Biochemist: A leucine sits on a loop between helices of the target, an HTH cro/C1-type domain-containing protein, with a glycine and an arginine close by. How does a minibinder approach such a site? Here are the sequences.

Target: MLLGERIRELRAEHGVLQRQLAALLEIDTPMFSKIERGDRRAKRTQVIQLAEYFKIDKNELLTLWLADKVLDAVEDEDELKHDAIEVAQKKIG

Starting binder: HRREQIRLAARLAVLQGREEADTEKLAALYAVLNRLKRRLRRAGSHSHRGRVLRRRIRRVKARIAIWMRYSIGVGDQIARVEEQQAALAAQ

Predicted structure:
Amino acid sequence: MLLGERIRELRAEHGVLQRQLAALLEIDTPMFSKIERGDRRAKRTQVIQLAEYFKIDKNELLTLWLADKVLDAVEDEDELKHDAIEVAQKKIG
Amino acid sequence: HRREQIRLAARLAVLQGREEADTEKLAALYAVLNRLKRRLRRAGSHSHRGRVLRRRIRRVKARIAIWMRYSIGVGDQIARVEEQQAALAAQ
């Protein structure tokens, strides 16, 4: 979700179509559309390819990509998700 | 069916034309936004000119949000048509 929203912004700003990015990643357009919507998680290599194409720091996109994984992991844990994230944050520092 | 394949192809062509137009509009709006942001940095955020520029930026951002919603909708319709084409081809 976070990654897909950022890709939409970058794509819109650069005047690029979904099918052009699908071609870049060597996938079909429906698959790219699923990645952009958040219905399919992009591969790490695909995230790096997109960052290179848009000439931005890959860590910006990889951070969003990782954050999406964390959000998915706690999505259905309404009672525990805040506590779980807080414990994890304290461990990381 | 050849008739359904032709109908799907025609619909896809129409949607792709809309996608191209929306994409061009969004790129133009972002170009305006980026110019305004550069002018704001030069003017200072809390000057009189800065306040005018911030208001214009808000309006351009609102326009971008509207056109982004249209673009997402067209993209979703394209994805559905392409899925229908794939399903038909698998028969």

Structural biologist: With two helices. The first lies along the target's Ala12, Glu13 and the Gly15 to Leu17 loop, and offers glutamates to its Arg19. The second reaches the target's Arg8, Pro30 and Arg37. However plausible, these structures and binding effects are computed, not measured. Each design is built on, and compared with, the best so far, the template.

Biochemist: Take the binder's aspartate 22 to tyrosine, in the first helix.

Structural biologist: Predicted binding is improved, so Tyr22 joins the template. Neither side chain keeps in contact with the target. The binder's Glu82 gains a hydrogen bond to the target's Thr29, so the benefit may be indirect.

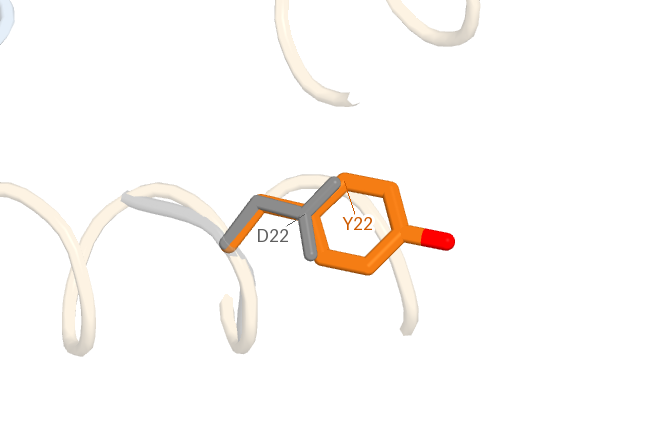
Aspartate 22 to tyrosine, with the old side chain gray and the new one orange; target residues, blue in the close-ups, are too distant to appear here. In every panel, a dashed line is a polar contact in that particular model; some don't hold up in repeat predictions, and the text doesn't count them.

Biochemist: What about glycine 75 to asparagine, in the second helix?

Structural biologist: It ranks far worse, with no reliable binding arrangement. Gly75 only grazes the target's Gln18 and Ser33. Glycine has no side chain, and there may be no room for one here.

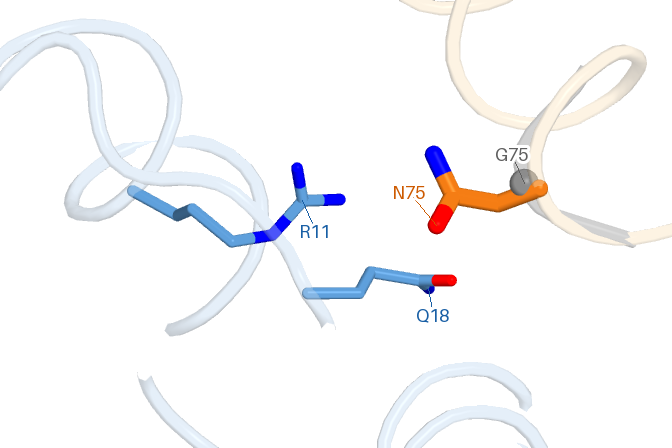
Glycine 75 to asparagine, overlaid on the template's pose, with target Arg11 and Gln18.

Biochemist: And threonine 23 to valine with alanine 27 to lysine, both in the first helix, plus serine 45 to tyrosine in a loop?

Structural biologist: The predicted effect is strongly negative, and the binder cannot be placed with confidence. In the template, Thr23 rests against the target's Gly15, Val16 and Leu17, Ala27 brushes its Ala12, Glu13 and Gly15, and Ser45 has no lasting contact. This design alone cannot single out a cause.

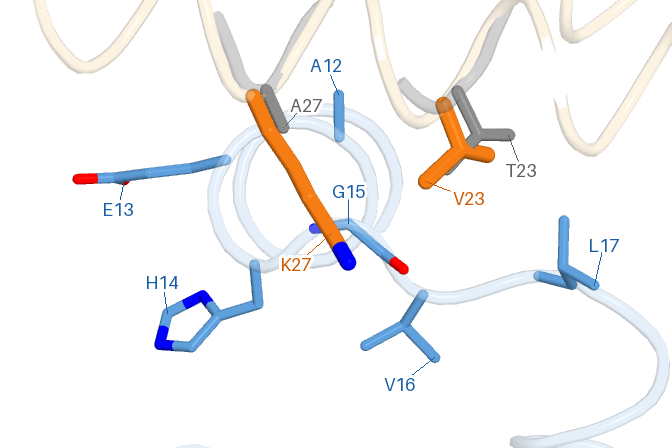
Threonine 23 to valine and alanine 27 to lysine, overlaid on the template's pose, with target Ala12 through Leu17.

Biochemist: Suppose it is just threonine 23 to valine and alanine 27 to lysine.

Structural biologist: That also ranks far worse, again without a trustworthy pose. The loss therefore doesn't require Tyr45. Changing the two residues facing the target's loop is enough.

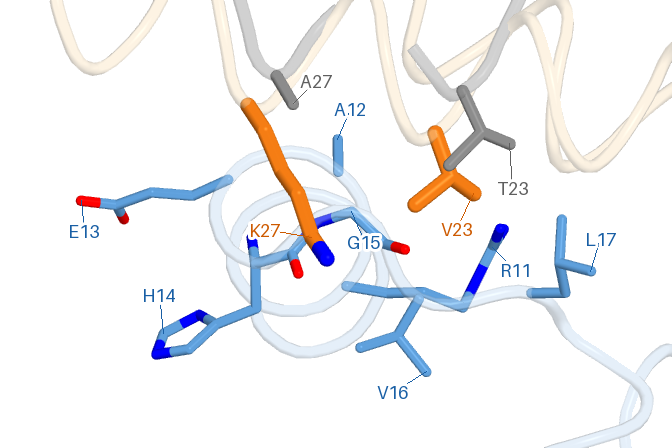
Threonine 23 to valine and alanine 27 to lysine, overlaid on the template's pose, with target Arg11 through Leu17.

Biochemist: How do glutamate 20 to valine, valine 32 to isoleucine and glutamate 82 to glutamine fare?

Structural biologist: They are predicted to destabilize the complex greatly, leaving its geometry uncertain. The binder's Glu20 lies against the target's Leu17 and forms a salt bridge with Arg19, which valine cannot do. That is a plausible cause, but Glu82, beside the target's Thr29 and Pro30, also loses its charge. Val32 makes no steady contact.

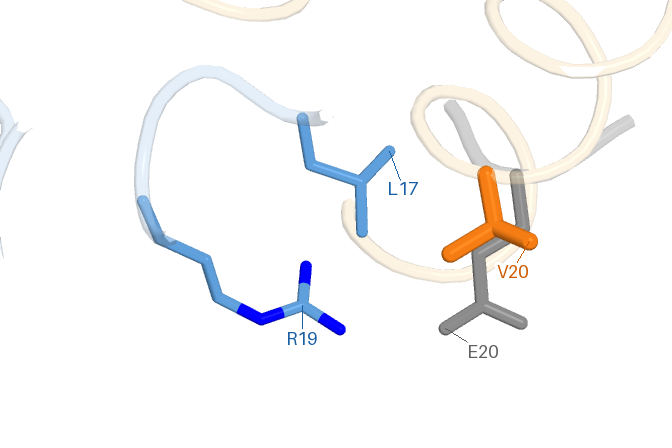
Glutamate 20 to valine, overlaid on the template's pose, with target Leu17 and Arg19.

Biochemist: Consider threonine 23 to arginine, isoleucine 72 to tyrosine and aspartate 76 to glutamine.

Structural biologist: Predicted binding is sharply reduced, and no dependable pose emerges. Arginine may crowd the loop where Thr23 sits, tyrosine is bulkier than the isoleucine lying against the target's Arg8, and glutamine lacks the charge that pairs Asp76 with the target's Arg37. Any of these could contribute.

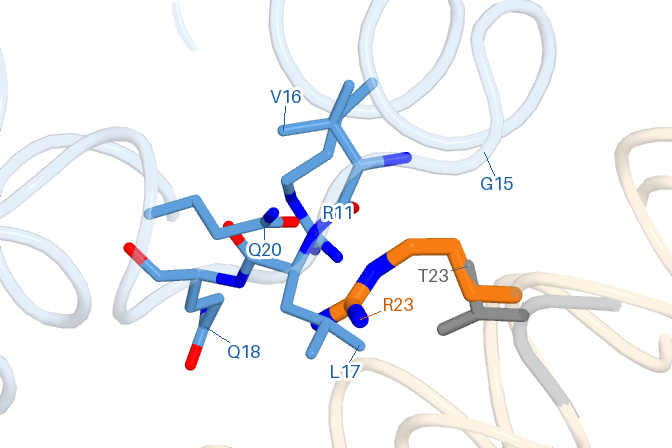
Threonine 23 to arginine, overlaid on the template's pose, with target Arg11, Gly15 through Gln18, and Gln20.

Biochemist: What happens with glutamate 20 to alanine, threonine 23 to glutamine and glutamate 82 to valine?

Structural biologist: The design ranks far worse, and its placement is unreliable. Alanine cannot pair with the target's Arg19, valine's side chain cannot hydrogen bond to its Thr29, and glutamine puts a longer chain against its loop. Their shares of the loss can't be separated.

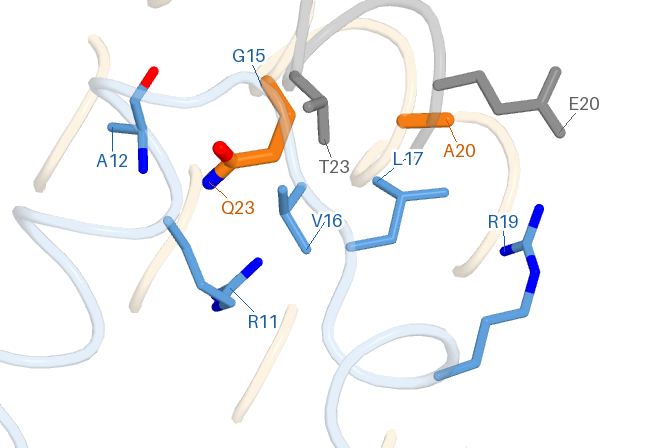
Threonine 23 to glutamine and glutamate 20 to alanine, with target residues including Gly15, Val16, Leu17 and Arg19.

Biochemist: And asparagine 34 to histidine, in the first helix?

Structural biologist: Predicted binding is essentially unchanged, and the template keeps Asn34. Asparagine hydrogen bonds to the target's Glu13, whereas histidine's ring leans against it. One kind of contact apparently substitutes for the other.

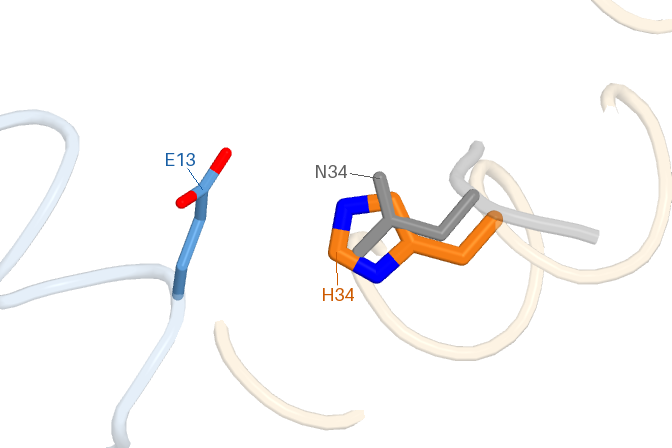
Asparagine 34 to histidine, with target Glu13.

Biochemist: What does threonine 23 to valine do alone?

Structural biologist: The predicted effect is strongly negative, with no convincing pose. Valine has nearly threonine's shape but swaps a hydroxyl for a methyl. The polar group might suit the target's loop in this template, although Thr23 shows only packing there, so the contacts don't explain the loss. This replacement could account for both earlier designs containing it.

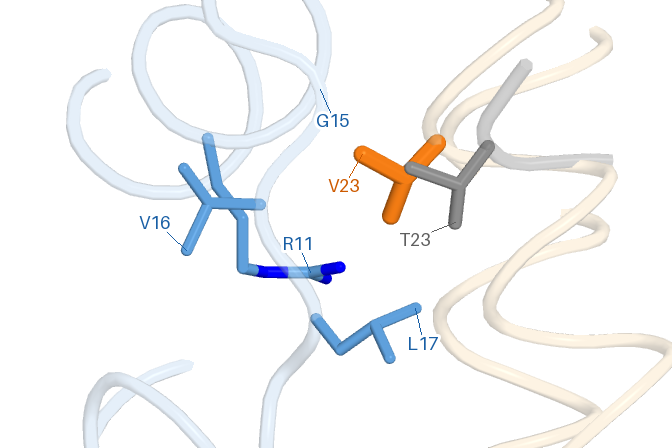
Threonine 23 to valine, overlaid on the template's pose, with target Arg11, Gly15, Val16 and Leu17.

Biochemist: Now alanine 27 to lysine, with arginine 80 to aspartate in the second helix.

Structural biologist: This pair is predicted to stabilize the complex and becomes the template. Where alanine hardly reaches the target, Lys27 lies against its His14 and Gly15. Position 80 has no steady contact before or after, and the binder's Met68 loses its packing on the target's Ala12. Lysine's longer reach is an attractive explanation, but the charge reversal at 80 could also matter.

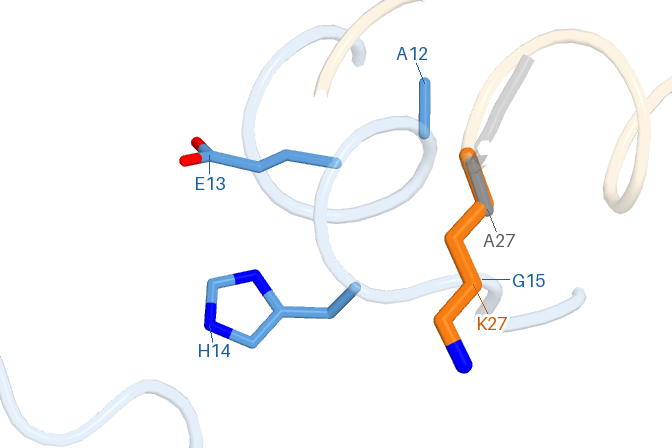
Alanine 27 to lysine, with target Ala12, Glu13, His14 and Gly15.

Biochemist: What of glutamine 16 to lysine, glutamate 19 to proline and lysine 27 to leucine, all in the first helix?

Structural biologist: They rank far worse, and the binder finds no credible position. The template's Gln16 touches the target's Arg19, and its Glu19 forms a salt bridge with that arginine while resting on Leu17. Lysine brings a like charge near the arginine, while proline removes the acid and can distort a helix. Leucine also shortens the side chain facing the target's His14 and Gly15. All are possible causes.

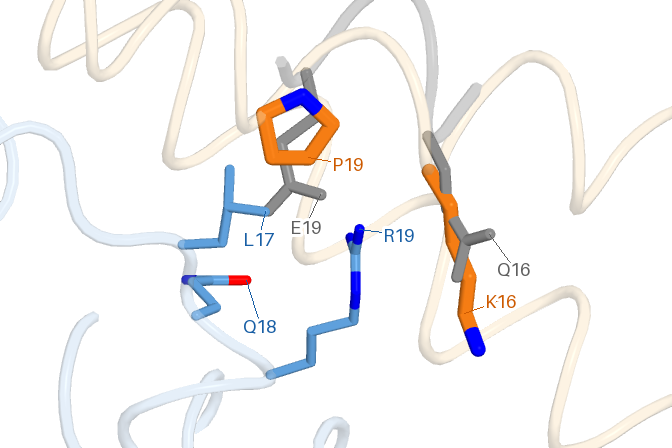
Glutamate 19 to proline and glutamine 16 to lysine, overlaid on the template's pose, with target Leu17, Gln18 and Arg19.

Biochemist: Take tyrosine 30 to phenylalanine, glutamate 82 to lysine and glutamate 83 to aspartate.

Structural biologist: Predicted binding is reduced, and the binder docks differently. Tyr30 lies on the target's Ala12 and Glu13, but Phe30 meets its hydrophobic Val70, Leu71, Leu80 and Ala84. Lys82 and Asp83 make no lasting contacts, giving up the glutamates' hold on the target's Thr29 and Pro30, including the salt bridge from Glu83 to its Lys34. A weaker grip there and a greasier ring may together favor the other surface.

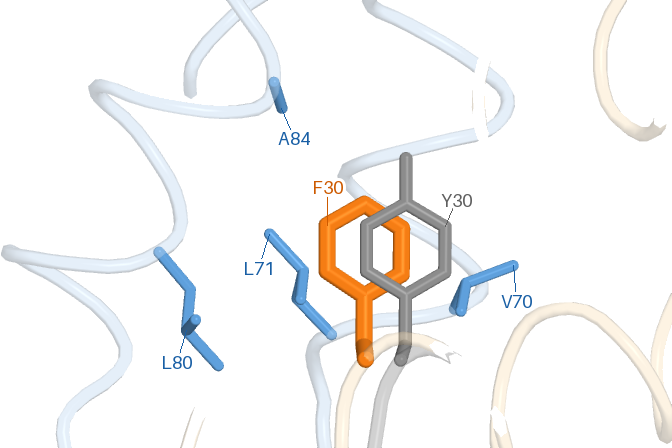
Tyrosine 30 to phenylalanine, with the old binder overlaid on the new pose, beside target Val70, Leu71, Leu80 and Ala84.

Biochemist: How about threonine 23 to valine, glycine 73 to arginine and glutamate 82 to leucine?

Structural biologist: The predicted effect is positive, and all three enter the template. Val23 sits against the target's Gly15 and Leu17, as threonine does just before the replacement. Leu82 gives up the hydrogen bond but still covers the target's Thr29 and Pro30, whose ring suits a nonpolar neighbor. Arg73, like the glycine, has no steady contact, though it may firm up the second helix. The binder's Lys27 gains a backbone-to-backbone hydrogen bond with the target's Ala12, and Met68 returns to that alanine. No single replacement can take the credit, but valine, costly alone in an earlier template, evidently depends on the surrounding sequence.

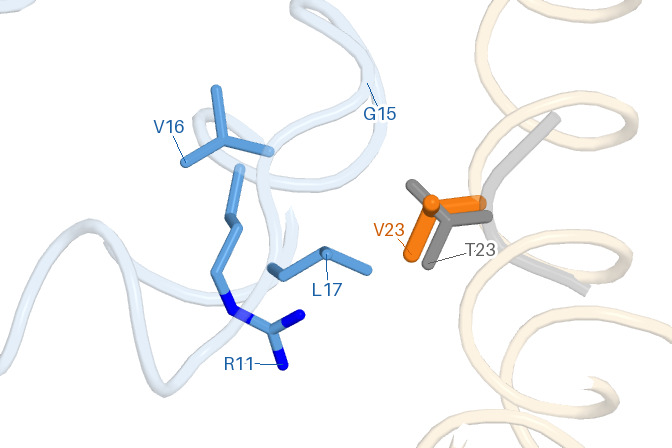
Threonine 23 to valine, with target Arg11, Gly15, Val16 and Leu17.

Biochemist: And leucine 26 to isoleucine, in the first helix?

Structural biologist: It ranks far worse. Both side chains pack against the target's Ala12, but two hydrogen bonds disappear: from the binder's Glu19 to the backbone of the target's Gln18, and between the backbones of Lys27 and Ala12. Isoleucine branches closer to the main chain, which may nudge the helix out of position.

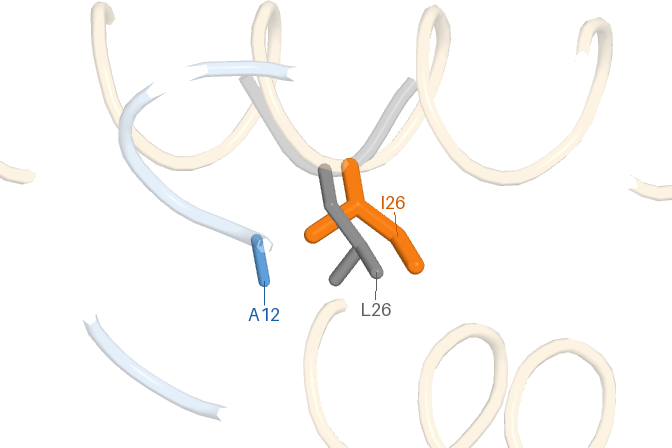
Leucine 26 to isoleucine, with target Ala12.

Biochemist: What comes of glutamate 20 to aspartate, methionine 68 to leucine and glycine 75 to proline?

Structural biologist: They are predicted to destabilize the complex substantially. The shorter Asp20 loses the salt bridge to the target's Arg19 and scarcely reaches Leu17. Leu68 only skims the target's Ala12, whereas methionine covers both it and Arg8. Pro75 presses on the target's Gln18, and the binder's Asp76 gains a hydrogen bond to Ser33. But the binder's Glu19 loses its salt bridge and backbone hydrogen bond, and Lys27 loses its bond to Ala12. Shorter side chains and a proline within a helix may together unseat the interface.

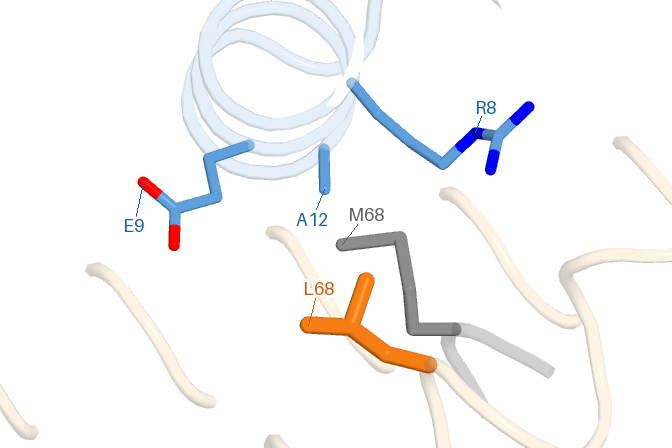
Methionine 68 to leucine, with target Arg8, Glu9 and Ala12.

Biochemist: And glutamate 19 to aspartate with alanine 79 to glycine?

Structural biologist: Predicted binding is greatly reduced, with no well-defined pose. Aspartate keeps the charge but may be too short to engage the target's Leu17, Gln18 backbone and Arg19 together. Glycine removes the methyl resting on the target's Pro30 and may loosen the second helix. Either could be responsible.

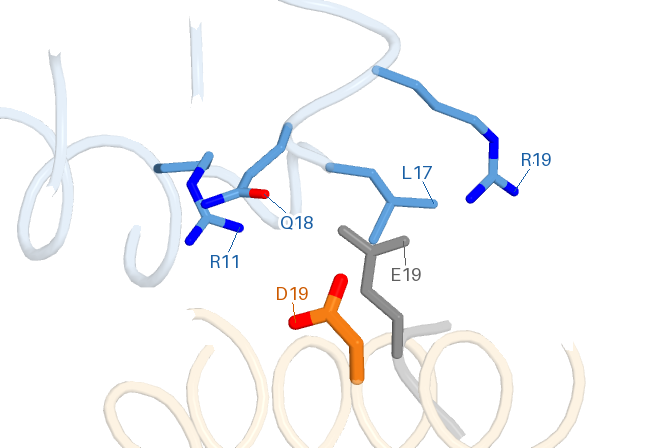
Glutamate 19 to aspartate, with target Arg11, Leu17, Gln18 and Arg19.

Biochemist: Which design is best overall?

Structural biologist: The one carrying Tyr22, Val23, Lys27, Arg73, Asp80 and Leu82. It ranks far better than the start, and its interface is predicted with confidence.

Its sequence: HRREQIRLAARLAVLQGREEAYVEKLKALYAVLNRLKRRLRRAGSHSHRGRVLRRRIRRVKARIAIWMRYSIRVGDQIADVLEQQAALAAQ

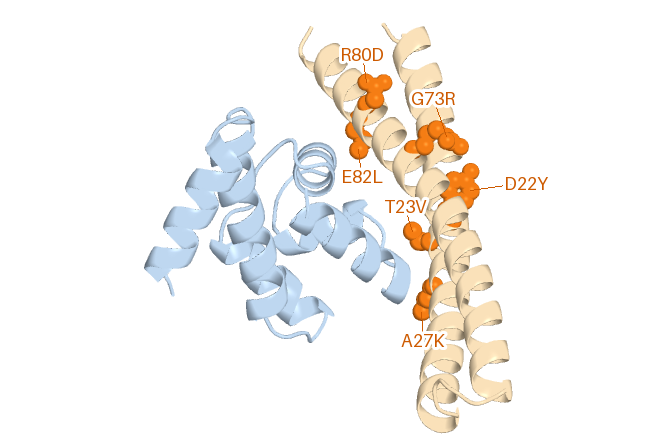
The final complex, with the target pale blue, the binder pale orange and the side chains that differ from the start as orange spheres.

Biochemist: So what does this target want from a binder?

Structural biologist: On the first helix, the predictions favor glutamates at 19 and 20, long enough to lie across the target's Leu17 and pair with its Arg19. They favor a compact residue at 23, with valine acceptable only in some backgrounds, leucine at 26 against the target's Ala12, and lysine at 27 along its His14 and Gly15. Tyr30 covers the target's Ala12 and Glu13, and either asparagine or histidine serves at 34.

On the second helix, the favored design puts nonpolar Met68 and Ile72 against the target's Arg8, and Ala79 and Leu82 against its Pro30. The acidic Asp76 and Glu83 meet the target's Arg37 and Lys34.

The clearest things to avoid are isoleucine at 26 and asparagine in place of Gly75. The predictions also disfavor shortening or neutralizing the glutamates at 19 and 20, long side chains at 23 and prolines within the helices, though that evidence comes from combined replacements.